The target is the ribonuclease P protein component from Synergistales.

Target sequence: MPDYGVTLKKRWQFDLIFRTGLRVQGELVRLLFLRHGEDLLVGYAVGKRQGKAHVRNRGRRVLREAFRRLLPWVTPGVSLVFSLKDRALNASAVDVYHDMARLMERKGLLAENWEGPDWSSPAPPTLPRAAWENAHGRP

Starting minibinder sequence: NGLQKLEDATQDVLDSMADPMYVMDEIDAHKSRGRGLKELEAELAELMAELERALDNHDKVKAAL

Folding the sequences together gives this model.
Amino acid sequence: MPDYGVTLKKRWQFDLIFRTGLRVQGELVRLLFLRHGEDLLVGYAVGKRQGKAHVRNRGRRVLREAFRRLLPWVTPGVSLVFSLKDRALNASAVDVYHDMARLMERKGLLAENWEGPDWSSPAPPTLPRAAWENAHGRP
Amino acid sequence: NGLQKLEDATQDVLDSMADPMYVMDEIDAHKSRGRGLKELEAELAELMAELERALDNHDKVKAAL
């Protein structure tokens, strides 16, 4: 299981991000995010009104694959919930990745050493804690 | 098992958040895609009730562990 980040799982976490998080969107991706200064928490969501289980499962897989490639550069101490716009339900993971990267870059959620999106680079399997902190914890 | 039920309930909450987020964005943009603002607000109220039920279920599942 590629566990880049911990899933939101407590009621107060859901309540806090939903009530106080910032909603932003790109061409394909919707993002709800909240800075809180703790660990990185991530959720992947496709609305119940957007499709049946197989549609929603595929959408969450695509979001997860896209985010896995960004995770090494994501700033710590944020909660993120990614979703897809209706027109993105059939989008490729590479297209979702590029839109997600642009969104996160625009909102200052990527580290200073981020050099832009590159789908062709292999996703890192796991970063050592120290290396990850050097890339993300500089403020 | 109880842990699988908790994972399912957690995902249900996440998915239940996505629908109202979409409608909130449409309300903020003041768009009317064949529906008026009052219709969007009514849909949002319905979706918020669904989210609250998912949160209540998550509480019940967690308490049963």

All structures and changes in binding described here are computed predictions, not measurements.

## Trial 1: P20V and L47A

Together, the binder substitutions P20V and L47A are computed to be favorable, and the variant becomes the incumbent, the best design so far. Valine keeps proline's contact with target F18 and may suit the first helix better, since proline lacks a backbone NH. On the second helix, alanine largely withdraws from target R49. Either change could supply the gain.

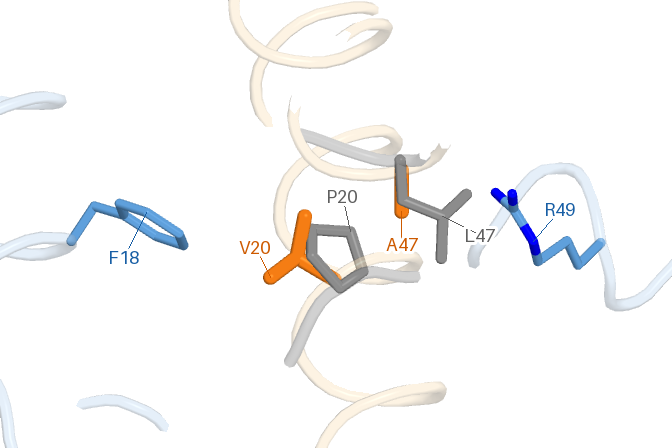
P20V and L47A near target F18 and R49, with old side chains gray, new ones orange and target residues blue. In every panel, a dashed line is a polar contact in that particular model; some don't hold up in repeat predictions, and the text doesn't count them.

## Trial 2: H58F

H58F is computed to be neutral and is not kept. Histidine, on the second helix, touches target F14 and hydrogen-bonds to the backbone of target K9. Phenylalanine gives up that bond but lies against target K9, K10 and F14, apparently an even exchange.

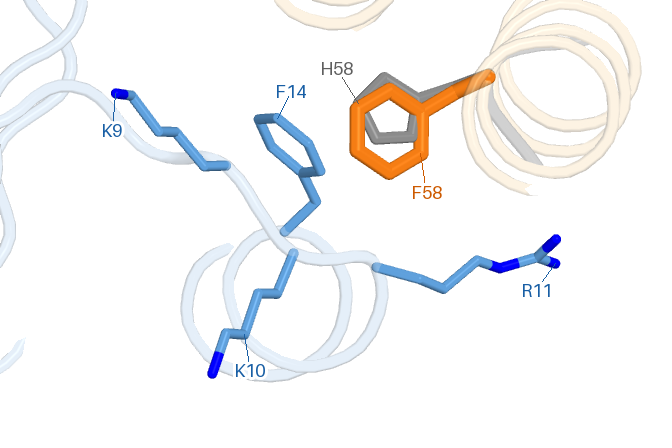
H58F beside target K9, K10, R11 and F14.

## Trial 3: V13F

The computed effect of V13F is unfavorable. The larger side chain still meets target F14 and reaches target D15, but neighboring binder L14 loses target G43, and binder M21 loses target R23. The ring may disturb the seating of the first helix.

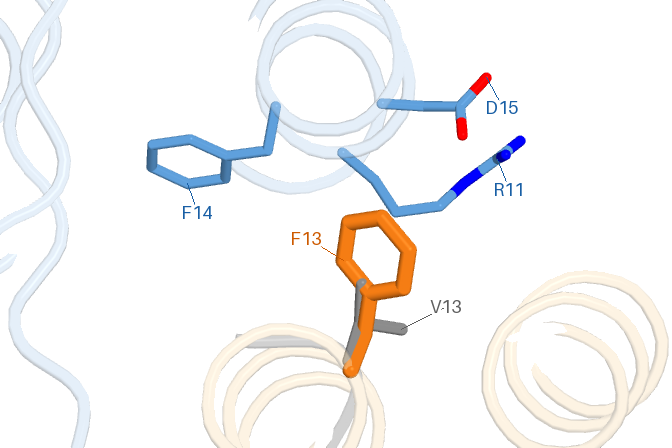
V13F with target R11, F14 and D15.

## Trial 4: Y22Q and H58F

Pairing Y22Q with H58F leaves predicted binding essentially unchanged, so the incumbent stays. Glutamine preserves tyrosine's contact with target R30 and hydrogen bond to target D86, while releasing target Q50. Binder F58 again trades a hydrogen bond for packing. The ring at position 22 seems dispensable.

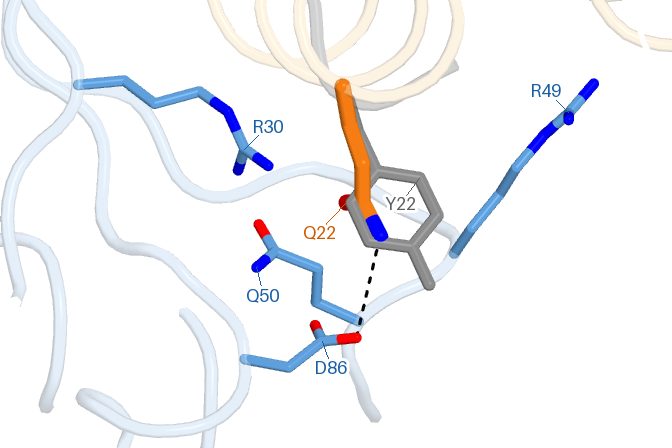
Y22Q among target R30, R49, Q50 and D86.

## Trial 5: D25L and L51K

D25L with L51K is computed to be strongly unfavorable. Leucine still touches target R23 and R30 but cannot replace aspartate's salt bridges to them. Lysine brings a charge to the nonpolar contact with target F18. Both mismatches are plausible causes.

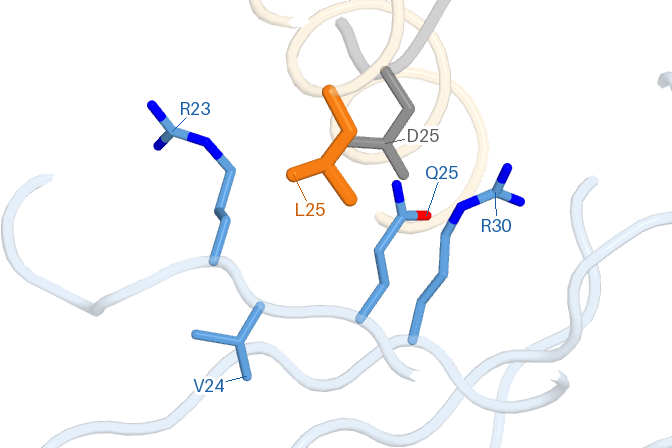
D25L facing target R23, Q25 and R30.

## Trial 6: T10Y, Q11W and V20W

The prediction for T10Y, Q11W and V20W together is unfavorable. The rings extend the first helix's reach to target H136 and add packing against target R23 and L32. However, binder position 11 loses its hydrogen bond to the backbone of target Y44, and binder D15 loses its own to target V46. Bulk may prevent a close approach to this stretch of backbone.

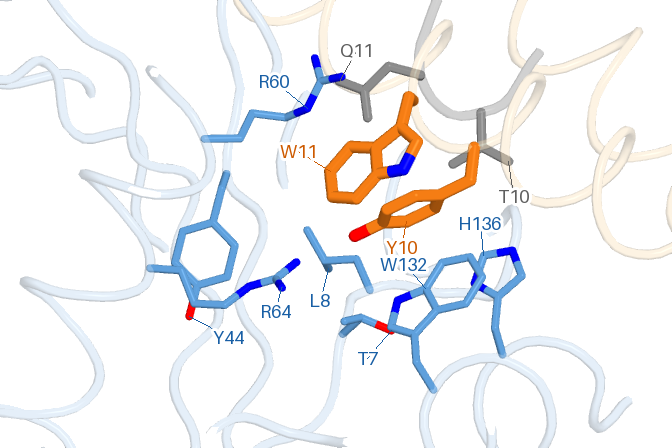
T10Y and Q11W near target Y44, R60 and H136.

## Trial 7: L14K and D19L

Combining L14K and D19L is computed to be strongly unfavorable. Binder L14 nestles against target F14, G43 and V81, whereas lysine leaves that site and lies near the like charges of target R60 and R64. Leucine at position 19 forfeits hydrogen bonds to the backbone of target K48 and R49, plus a salt bridge to the latter. Repulsion and lost anchoring may both contribute.

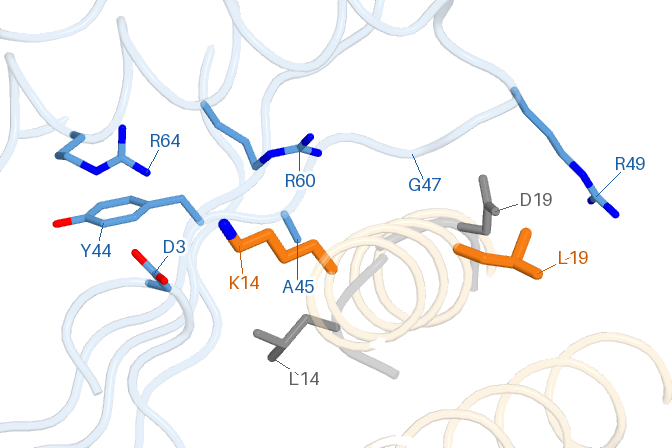
L14K and D19L with target G47, R49, R60 and R64.

## Trial 8: D25Q and A47E

For D25Q with A47E, the computed change is unfavorable. Glutamine offers a hydrogen bond to target R30 in place of salt bridges to target R23 and R30, while binder E47 only grazes target R49. As in trial 5, losing the charge at position 25 is a likely cost, though neither trial isolates it.

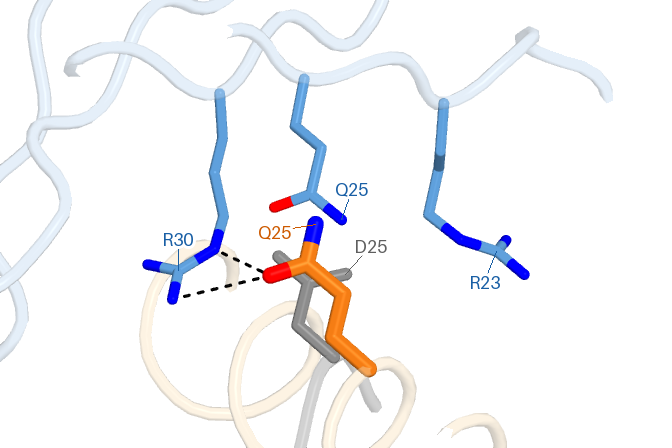
D25Q beside target R23, Q25 and R30.

## Trial 9: Y22Q, H58F and K62E

Y22Q, H58F and K62E are jointly computed to be favorable, and all three enter the incumbent. Binder K62 scarcely reaches target K9 and K10, whereas glutamate forms a salt bridge with K10. Because the other two substitutions are neutral together in trial 4, the gain in this background points to the charge reversal, which suits the basic target loop.

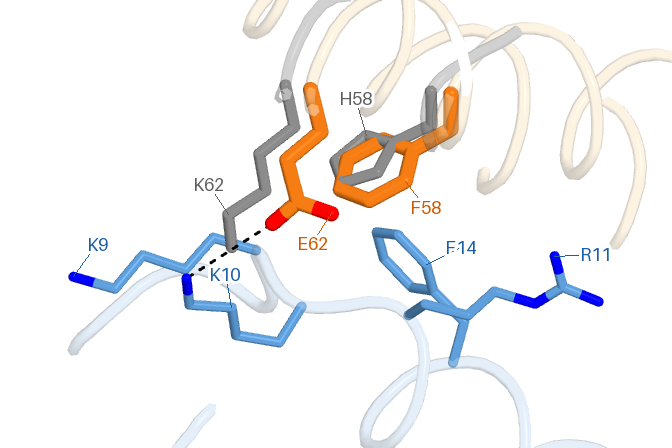
H58F and K62E along target K9, K10, R11 and F14.

## Trial 10: L37V

L37V is computed to be favorable and is carried forward. Neither side chain makes lasting contact with the target from this binder loop. Elsewhere, binder D19 regains packing against target K48, but the contacts offer no clear explanation.

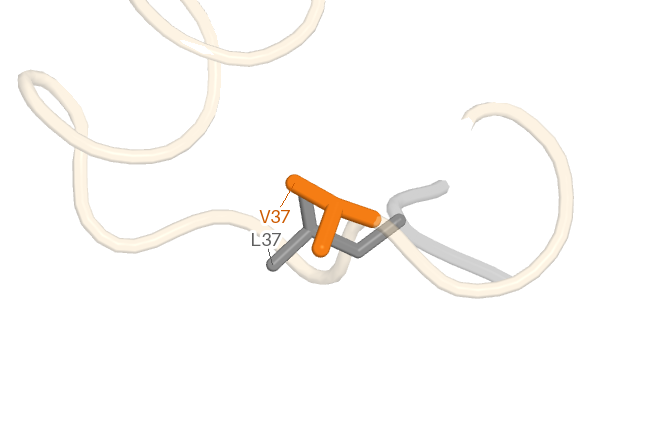
L37V, with no target residue near enough to be drawn.

## Trial 11: M21S, M24Q and L55G

An unfavorable change is computed for M21S, M24Q and L55G. Serine loses methionine's packing against target R23 and L32, although binder Q24 stays on R23. Glycine makes a backbone hydrogen bond to target R11 but removes the leucine covering target R11 and F14. Lost nonpolar surface, and perhaps a less stable second helix, could explain the result.

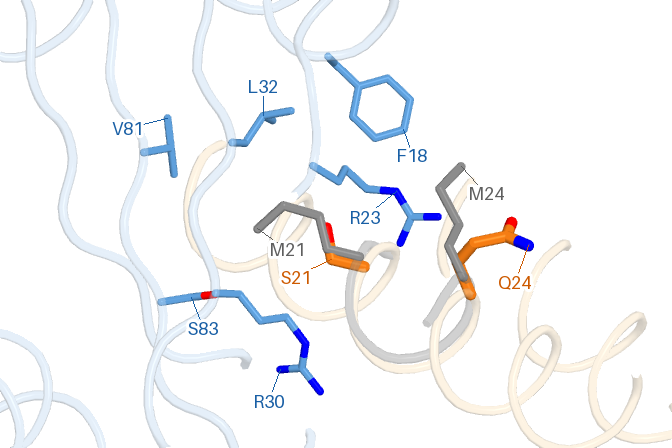
M21S and M24Q near target F18, R23, R30 and L32.

## Trial 12: Q11V and L51F

Q11V with L51F is computed to be neutral, and neither is retained. Valine keeps contact with target R60 without glutamine's hydrogen bond to target Y44, while phenylalanine takes over leucine's place against target F18. That bond may be expendable, or the two effects may cancel.

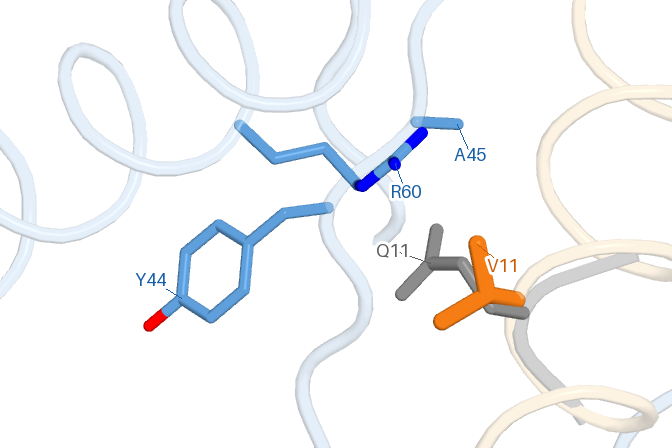
Q11V beside target Y44, A45 and R60.

## Trial 13: M21W, Q22S and M24Y

Taken together, M21W, Q22S and M24Y are computed to be unfavorable. Tryptophan adds contacts with target R30, V81 and S83, and tyrosine remains against target R23. Serine, however, loses the hydrogen bond to target D86 and most contact with target R30. The wider packing may fail to repay those losses, or may itself crowd the site.

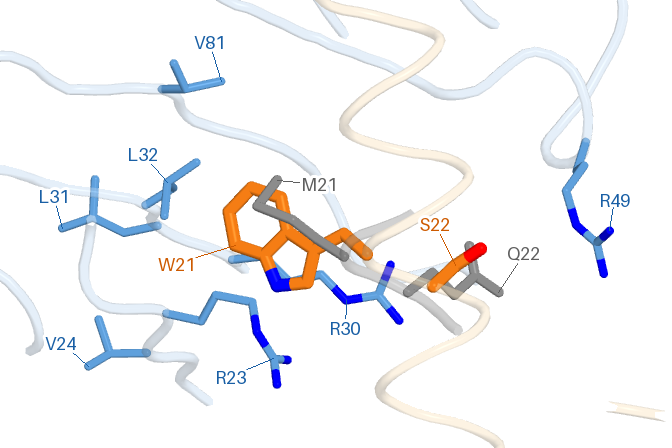
M21W and Q22S among target R23, R30, L32 and V81.

## Trial 14: Q22R and A49K

Q22R and A49K make no appreciable computed difference, leaving the incumbent in place. Arginine rests against target R30 without the hydrogen bond to target D86, suggesting that this bond is not essential. Binder position 49 has no persistent target contact before or after.

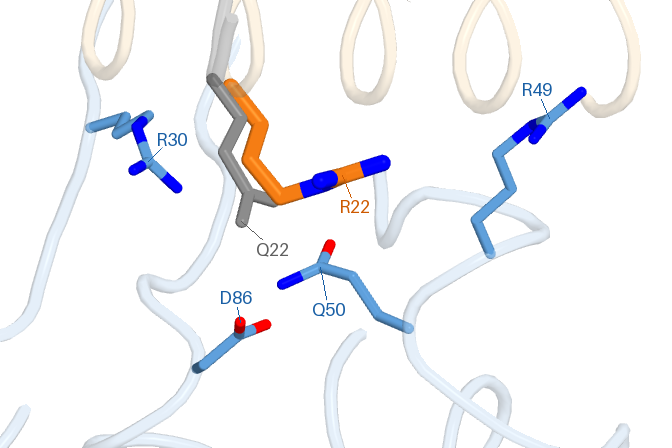
Q22R with target R30, R49, Q50 and D86.

## Trial 15: Q11E, Q22Y and L55E

The set Q11E, Q22Y and L55E is computed to be neutral and is not adopted. Binder E11 exchanges the hydrogen bond to target Y44 for a salt bridge with target R60, and tyrosine touches target R30 and R49. Binder E55 pairs with target R11, but leaves target F14 and approaches the negative target D15. Gains and costs appear to balance.

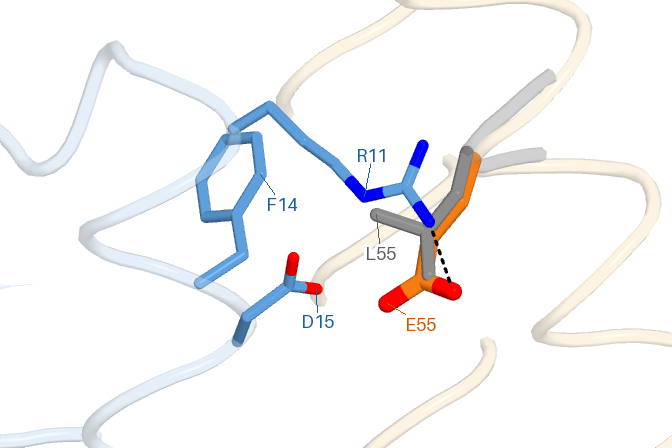
L55E near target R11, F14 and D15.

## Trial 16: Q22H, M24E and L55K

With Q22H, M24E and L55K, the predicted change is unfavorable. Histidine leaves target R30 and D86 for Q50. Binder E24 gains a salt bridge to target R23, but binder D25 and D28 lose theirs. Lysine pairs with target D15 while abandoning target F14 and sitting near the positive target R11. The new ion pairs may cost more than they return.

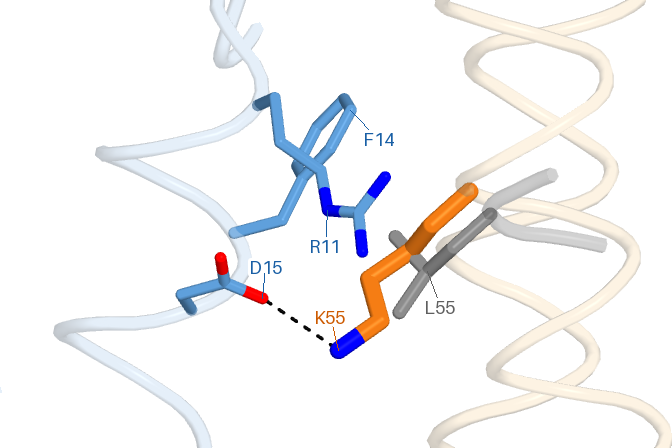
L55K near target R11, F14 and D15.

## What the target asks of a binder

The best design overall is the incumbent from trial 10, carrying P20V, Y22Q, L37V, L47A, H58F and K62E. Relative to the start, this set is computed to be strongly favorable.

Final sequence: NGLQKLEDATQDVLDSMADVMQVMDEIDAHKSRGRGVKELEAELAEAMAELERALDNFDKVEAAL

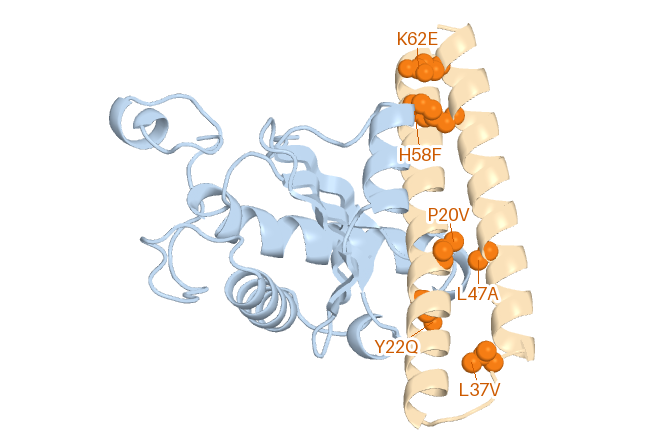
The final complex, with the target pale blue, the binder pale orange and side chains that differ from the start as orange spheres.

The predictions favor acidic side chains placed against this target's basic surface. Binder D15 pairs with target R56 and R60, and binder D15 and D19 hydrogen-bond to the backbone of the target's V46 to R49 stretch. Binder D25 bridges target R23 and R30, while binder D59 and E62 meet target R11 and K10, respectively.

Between these anchors, the predictions favor nonpolar side chains of moderate size: binder V13 and L55 on target F14, binder L14 on target G43 and V81, binder M17, V20 and L51 on target F18, and binder M21 on target L32. Binder positions 11, 22 and 58 appear more permissive.

Mostly on the evidence of combined substitutions, the predictions disfavor removing the aspartate at binder position 19 or 25, putting lysine at 14, 51 or 55, shrinking 21 and 55, and loading the first helix with additional large aromatic rings.